Scientist: Which surface of the target, a LytTR family DNA-binding domain-containing protein from Eubacteriales, does this nanobody cover?

The target sequence is: MQTGFGSFFENDLCLPAHKFPINVNRTIILLDIRQIVYIETCCRSCIIHTVSRDYTENQLLGEYEKRLSSCGFYRIHKSYLINLNYISEMFPWANNSMAVKMQGFEKEILPVGREKIKQFKQIIGV

The starting nanobody is: QVQLQESGGGLVQAGGSLRLSCAASGNTSSISVMGWYRQAPGKEREFVAAILKNGITVYADSVKGRFTISRDNAKNTVYLQMNSLKPEDTAVYYCASNRGEYWGQGTQVTVSS

Predicted complex (target, then binder):
């Protein structure tokens, strides 16, 4: 029996119907968490990068991490929370560090914090 | 660069099916997400479906269970199988790569009652 990378959305109980409410300029938008590629912090706000478009919410990255960590998301850096299903490539970075590129965002290099590397490798199986 | 060419649009009765194709050419090695968007007259362009290199698919709620996206990596072609079509599916359907870095010219789908 062959084992490989599983879906990081296997916990169907993490959020009902895979919906994640965000508040954008007083409008509540229900995001499908399966469409979220990664979230980055910027100037007291977060930019939510999805397969179709970006959203900005006045929220701390730690709040997203708390709500999404059981849904296949991992905080690789103080500034980046990524959906593990969307990793395009992983590669060595300067000074024994690591970086990733996300599918659809290959022009962006996302560093993995040094303290995160060991656990991140265990999660990915490398 | 990348060029995208849609085909398969047309006129179909409600309840019918159509299969759209999108062939990619040019520097296709940089494409990791392929998707479909649609735009009805007087409305904003909206997301329909996307497929990743690793085979993960995502769908808009309005088409989930009726539409199926698939990909033939050897041909650099993405397909959208549209079943149980409704008049509200009437739109110009656009193929897009990497969230709209490149767009096709669009193909008209018209669903009559």
């Amino acid at each position: 029996m062959q084992t490989g990378f599983g879906s990081f959305f296997e916990n169907d109980l993490c959020l009902p119907a895979h919906k994640f409410p965000i508040n954008v300029n007083r409008t509540i938008i229900l995001l499908d968490i399966r469409q979220i590629v990664y979230i980055e912090t910027c100037c007291r706000s977060c930019i939510i990068h999805t397969v179709s478009r970006d959203y900005t919410e006045n929220q701390l990255l730690g709040e997203y991490e708390k709500r999404l960590s059981s849904c296949g998301f991992y905080r690789i850096h103080k500034s980046y929370l990524i959906n593990l299903n969307y990793i395009s490539e992983m590669f060595p970075w300067a000074n024994n560090s690591m970086a990733v590129k996300m599918q659809g965002f290959e022009k962006e290099i996302l560093p993995v914090g040094r303290e995160k590397i060991k656990q991140f490798k265990q999660i990915i199986g490398v | 660069q990348v060029q995208l060419q849609e085909s398969g649009g047309g006129l179909v009765q409600a309840g019918g099916s159509l299969r759209l194709s999108c062939a990619a050419s040019g520097n296709t090695s940089s494409i990791s997400v392929m998707g479909w968007y649609r735009q009805a007259p007087g409305k904003e362009r909206e997301f329909v479906a996307a497929i990743l290199k690793n085979g993960i698919t995502v769908y808009a709620d309005s088409v989930k269970g009726r539409f199926t996206i698939s990909r033939d990596n050897a041909k650099n072609t993405v397909y959208l199988q549209m079943n149980s079509l409704k008049p509200e599916d009437t739109a110009v359907y656009y193929c897009a790569s990497n969230r709209g870095e490149y767009w096709g010219q669009g193909t008209q789908v018209t669903v009559s009652s």

Colleague: Mostly loops, with parts of a helix and nearby strands. Every structure and binding outcome here is computed, and none is measured. Numbering runs sequentially along each chain, without an antibody scheme. Each variant is built on and compared with the reference, the best design so far.

Scientist: Say what changing the binder's Val58 to Arg and Tyr59 to Lys does to the interaction.

Colleague: Nothing notable; the predicted interaction holds. In CDR2, Val58 rests against the target's Arg34, Gln35 and Val51. Arginine gives up Val51 but hydrogen-bonds to target Tyr86 and the Arg34 backbone, while the backbone at 59 bonds to Gln35. Binder Asn54 loses a hydrogen bond, so gains and losses may cancel.

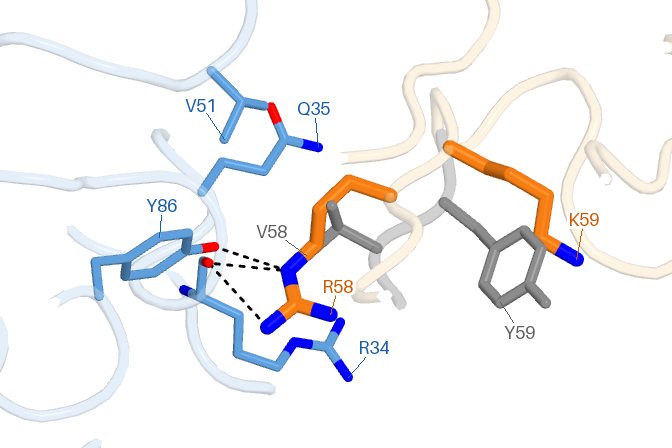
Val58 to Arg and Tyr59 to Lys near target Arg34, Gln35, Val51 and Tyr86, with old side chains gray, new ones orange and target residues blue. The close-ups each come from a single predicted structure, whose polar contacts are dashed; only those that persist from model to model count as bonds in the text.

Scientist: Does binding get worse or better with Lys53 to Ser?

Colleague: Most likely neither, by the prediction. This CDR2 lysine only grazes target Gln103. Serine's hydroxyl can hydrogen-bond to it, but perhaps merely replaces a bond to water.

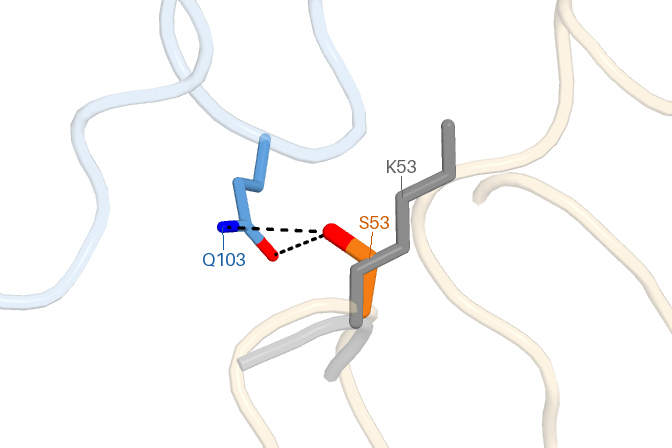
Lys53 to Ser beside target Gln103.

Scientist: Is Tyr59 to Arg with Asn98 to Arg expected to increase affinity?

Colleague: No change is expected. Position 59 stays marginal. In CDR3, Asn98 hardly reaches target Gly104, whereas arginine forms a salt bridge with target Glu106, which may only repay the cost of immobilizing a flexible side chain.

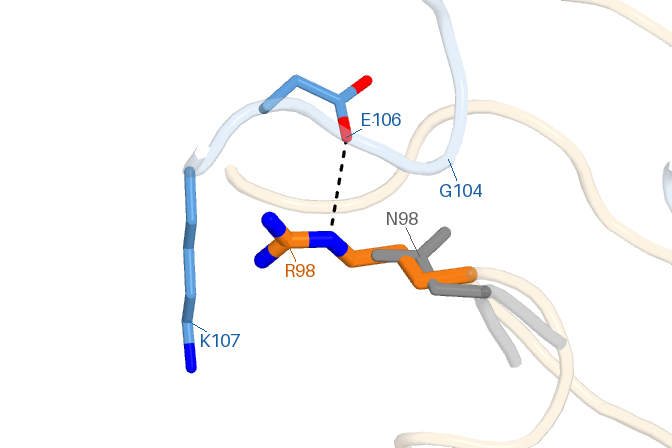
Asn98 to Arg near target Gly104, Glu106 and Lys107.

Scientist: With Val33 to Leu and Tyr59 to Phe, would binding suffer?

Colleague: No, predicted binding would improve greatly, and this becomes the reference. In CDR1, Val33 skims the target's Gln103 and Gly104, while the longer leucine reaches Tyr86. Phe59 remains peripheral, and binder Tyr37 gains a hydrogen bond to the backbone of target Val51. Better hydrophobic filling is a plausible reason, though the substitutions arrive together.

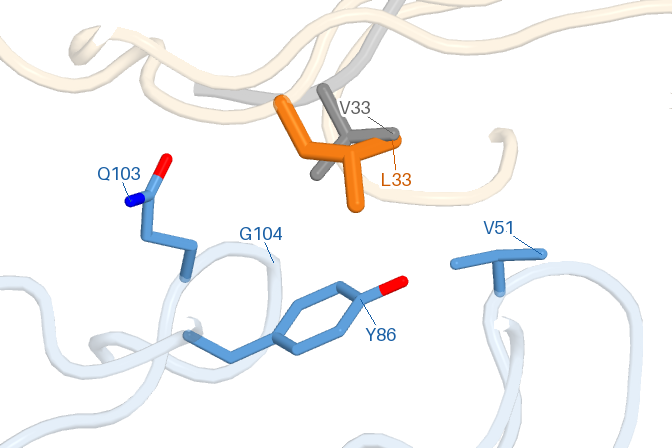
Val33 to Leu among target Val51, Tyr86, Gln103 and Gly104.

Scientist: What do Val58 to Tyr and Phe59 to Met do to the interaction?

Colleague: They loosen it in the model. Where valine touches target Gln35, tyrosine also reaches Val51 and Tyr86, while methionine has no lasting contact. The binder shifts, however, and its Leu33 leaves target Tyr86. The bulky ring may gain its contacts at the expense of others.

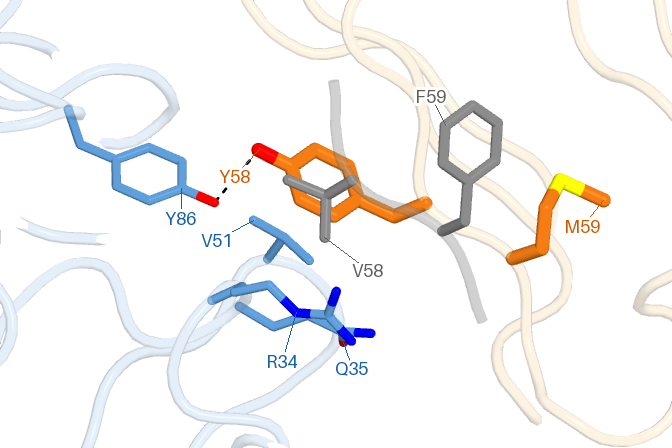
Val58 to Tyr and Phe59 to Met near target Arg34, Gln35, Val51 and Tyr86.

Scientist: Is binding worse or better with Asn54 to His and Glu101 to Tyr?

Colleague: Much worse, the prediction says. In the reference, CDR2's Asn54 lightly touches target Asn85 and Gln103, and CDR3's Glu101 forms a salt bridge with target Lys107. The variant cannot be placed reliably, so its contacts cannot tell us which substitution is responsible.

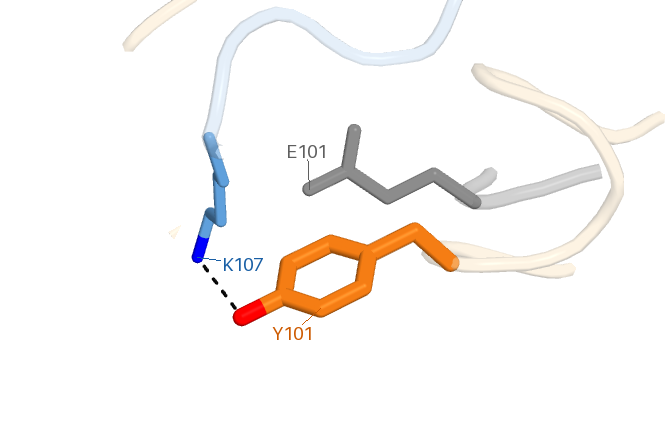
Glu101 to Tyr beside target Lys107.

Scientist: Should we expect Asn98 to Thr to raise affinity?

Colleague: No, it is expected to stay level. Both small polar side chains lie against target Gly104, so the amide seems dispensable.

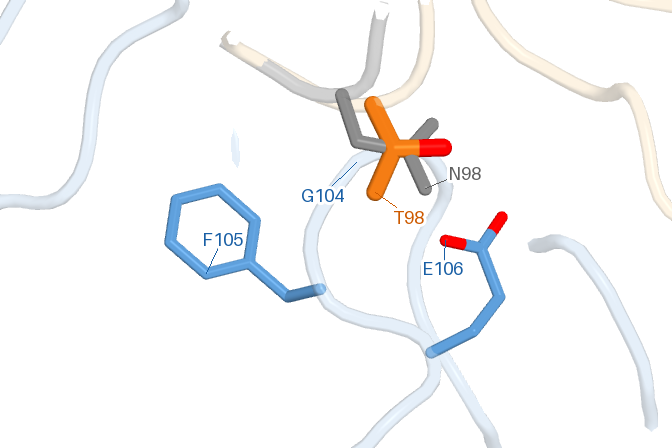
Asn98 to Thr near target Gly104, Phe105 and Glu106.

Scientist: If Lys53 to Ser came with Phe59 to Leu, would binding suffer?

Colleague: No, modelled binding would hold steady. Position 53 keeps its backbone hydrogen bond to target Gln103, and serine again adds one through its side chain. Leucine, like phenylalanine, only brushes target Asp32 and Gln35.

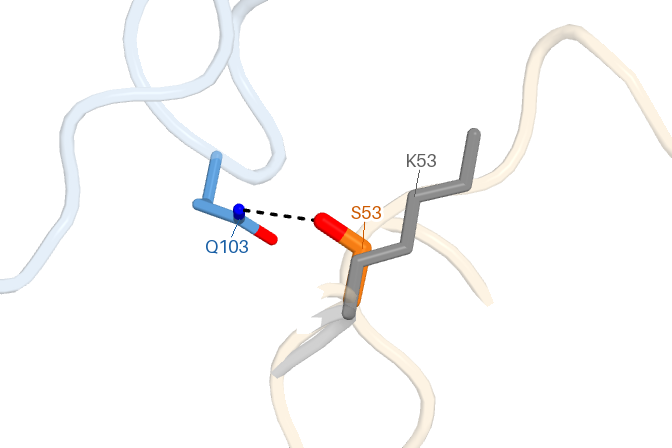
Lys53 to Ser with target Gln103.

Scientist: Say what Val58 to Gly does to the interaction.

Colleague: It sharply loosens the predicted interaction. Valine sits against target Gln35, and with glycine no dependable bound arrangement emerges. Removing the branched side chain probably costs both packing and stiffness in this strand.

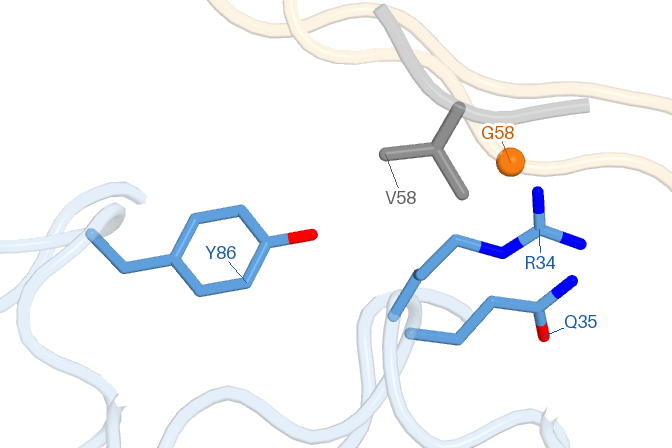
Val58 to Gly near target Arg34, Gln35 and Tyr86.

Scientist: Can you tell me whether binding gets worse or better with Ser32 to Gly and Glu101 to Tyr?

Colleague: Most likely neither, as computed. In CDR1, glycine loses serine's hydrogen bonds to target Glu106 and the Gly104 backbone. Tyrosine replaces the salt bridge to target Lys107 with a hydrogen bond and packing. Its tolerance here casts suspicion on Asn54 to His in the earlier pair, without isolating it.

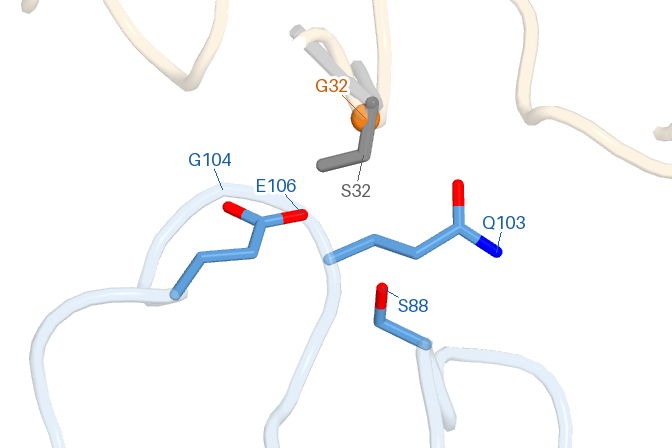
Ser32 to Gly near target Ser88, Gln103, Gly104 and Glu106.

Scientist: Is Gly55 to Asn expected to increase affinity?

Colleague: Yes, an increase is expected, and Asn55 joins the reference. Neither residue at this CDR2 position keeps contact with the target, so contacts don't explain the gain. An effect on loop shape is possible.

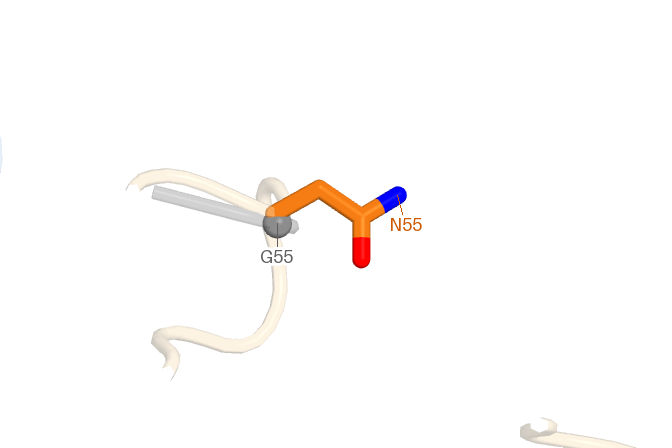
Gly55 to Asn, with no target residue close enough to draw.

Scientist: Would binding suffer on reverting Phe59 to Tyr?

Colleague: No, it is predicted to hold. Either ring scarcely meets target Asp32 and Gln35. This suggests that Leu33 supplies most of the earlier large gain. The reference keeps Phe59.

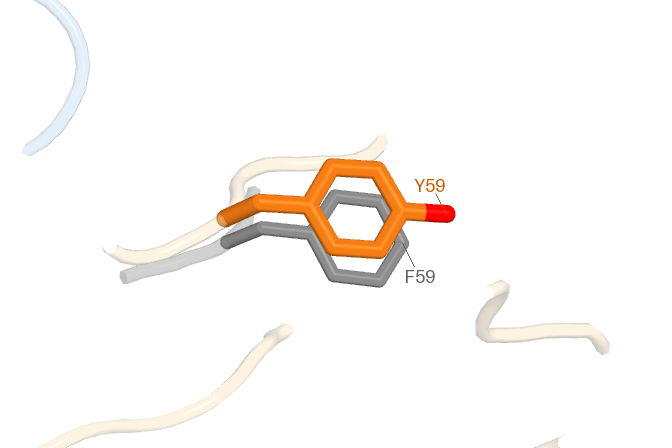
Phe59 to Tyr, with no target residue within drawing distance.

Scientist: What does Arg99 to Leu do to the interaction?

Colleague: It loosens it severely in the model. This CDR3 arginine forms a salt bridge with the target's Asp54, hydrogen-bonds to the Thr50 backbone and lies against Val51, Arg53 and Phe105. The variant has no trustworthy placement, plausibly because leucine can supply neither polar interaction.

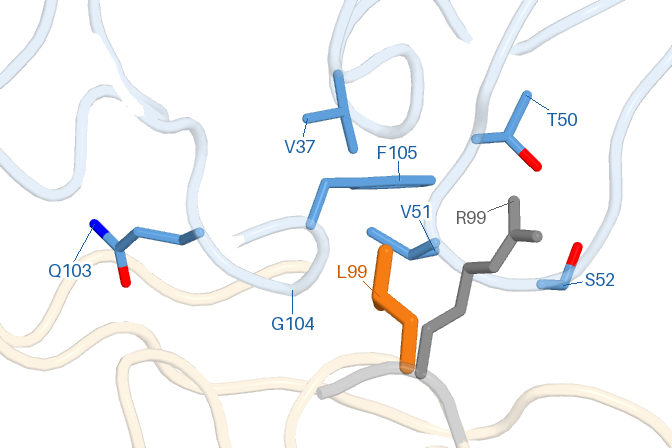
Arg99 to Leu, overlaid on the reference pose, near target Thr50, Val51, Ser52 and Phe105.

Scientist: Does binding get worse or better with Leu52 to Tyr and Ile56 to Val?

Colleague: Far worse, according to the prediction. In CDR2, Leu52 nestles against target Tyr86 and Gln103, and Ile56 against target Asn85. The variant's docking is too uncertain to read. Burying a hydroxyl could be costly, as could trimming the isoleucine.

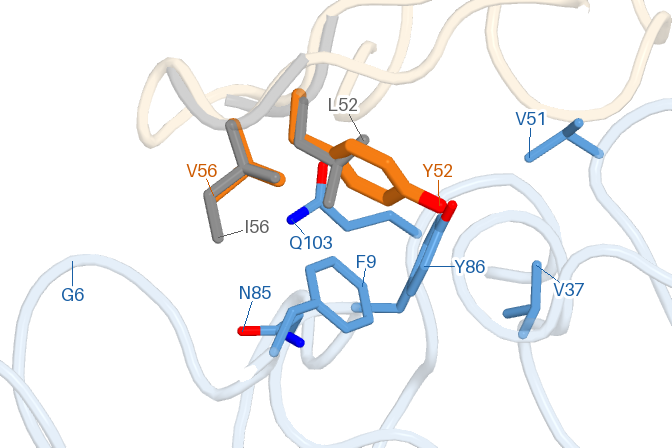
Leu52 to Tyr and Ile56 to Val, overlaid on the reference pose, near target Val37, Val51, Asn85, Tyr86 and Gln103.

Scientist: Are Asn98 to Leu and Arg99 to Lys expected to increase affinity?

Colleague: No, a decrease is expected. Leucine extends the contact with target Gly104 to Val51 and Phe105. Lysine retains the target's Asp54 and Phe105 but loses Val51, Arg53 and the Thr50 backbone bond. Charge alone seems a poor replacement for arginine's broad guanidinium group, though leucine may share the blame.

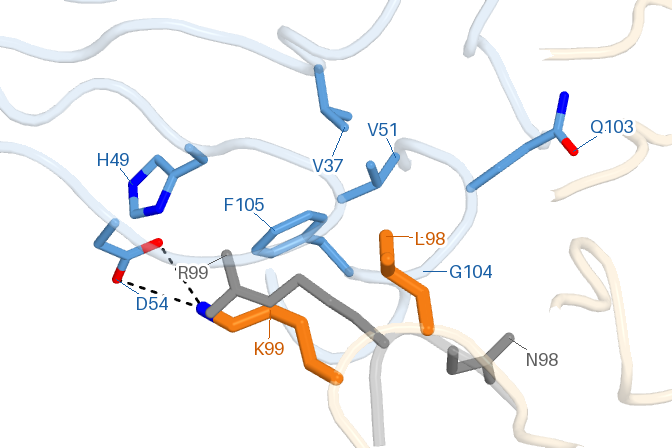
Asn98 to Leu and Arg99 to Lys near target Val51, Asp54, Gly104 and Phe105.

Scientist: If Leu52 to Phe were made, would binding suffer?

Colleague: No, computed binding would actually improve, making this the reference. The ring keeps the target's Tyr86 and Gln103 and adds Val37 and Val51, apparently filling a hydrophobic patch more fully. Binder Leu33 trades target Tyr86 for Val51 and Gly104, while binder Ile56 picks up Tyr86.

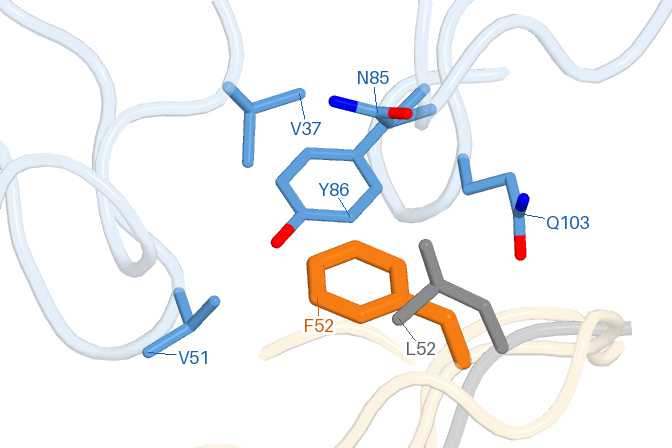
Leu52 to Phe among target Val37, Val51, Tyr86 and Gln103.

Scientist: Say what Phe52 to Ile does to the interaction.

Colleague: It loosens the modelled interaction. Isoleucine touches target Tyr86 and Gln103 but falls short of both valines, and binder Ile56 loses Tyr86. Reach and shape appear to matter as well as hydrophobicity.

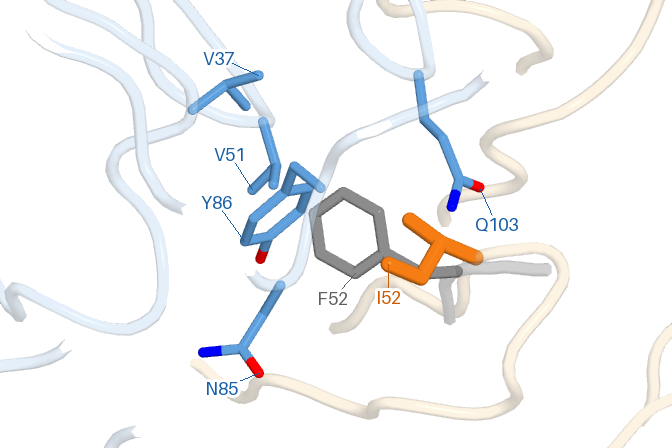
Phe52 to Ile among target Val37, Val51, Tyr86 and Gln103.

Scientist: Is binding worse or better when Phe52 to Ile comes with Phe59 to Tyr?

Colleague: Worse, as modelled. Isoleucine again misses target Val37 and Val51. Position 59 bonds to target Gln35 through its backbone with either ring, so tyrosine offers no evident compensation.

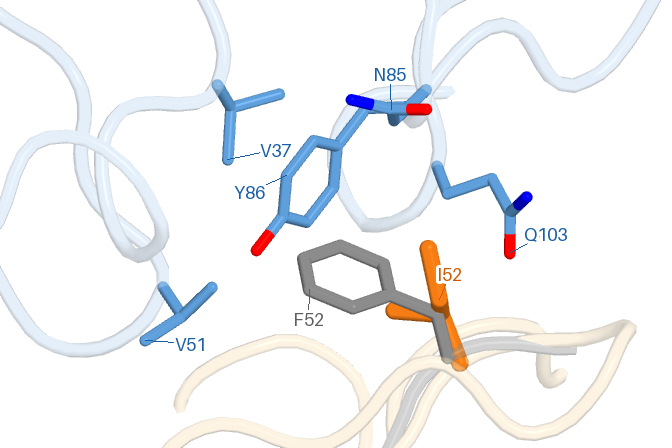
Phe52 to Ile in the paired variant, near target Val37, Val51, Asn85 and Tyr86.

Scientist: Which design is best overall?

Colleague: The one carrying Val33 to Leu, Leu52 to Phe, Gly55 to Asn and Tyr59 to Phe. It is predicted to bind far better than the start, with a confidently modelled interface.

Its sequence is: QVQLQESGGGLVQAGGSLRLSCAASGNTSSISLMGWYRQAPGKEREFVAAIFKNNITVFADSVKGRFTISRDNAKNTVYLQMNSLKPEDTAVYYCASNRGEYWGQGTQVTVSS

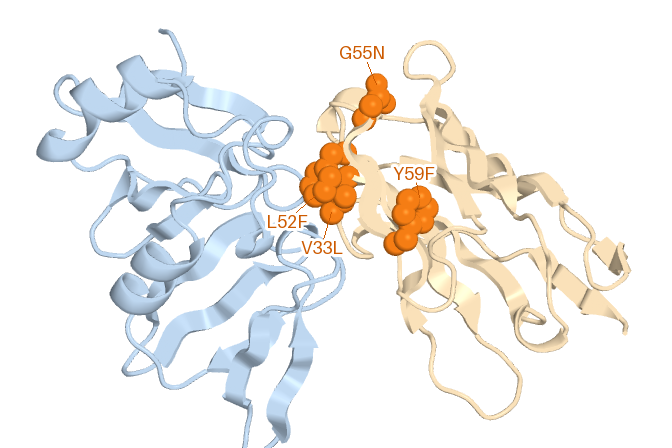
The final complex, with the target pale blue, the binder pale orange and side chains that differ from the start as orange spheres.

Scientist: What does this target want from a binder?

Colleague: The predictions favor filling the patch around the target's Val37, Val51 and Tyr86 with nonpolar side chains: phenylalanine at binder position 52 and leucine at 33, flanked by Ile56 and a compact valine at 58. They favor arginine at 99, which combines packing with bonds to target Asp54 and the Thr50 backbone. Asparagine at 55 also helps, for no reason the contacts reveal.

Binder positions 53, 59 and 98 tolerate some variety, and extra polar contacts there bring no evident gain. Position 58 accepts arginine, at least alongside Lys59. The predictions argue against glycine at 58, leucine at 99 and isoleucine in place of Phe52. Tyrosine at 52 or 58, histidine at 54, valine at 56 and lysine at 99 deserve caution too, although each appears only with a second substitution.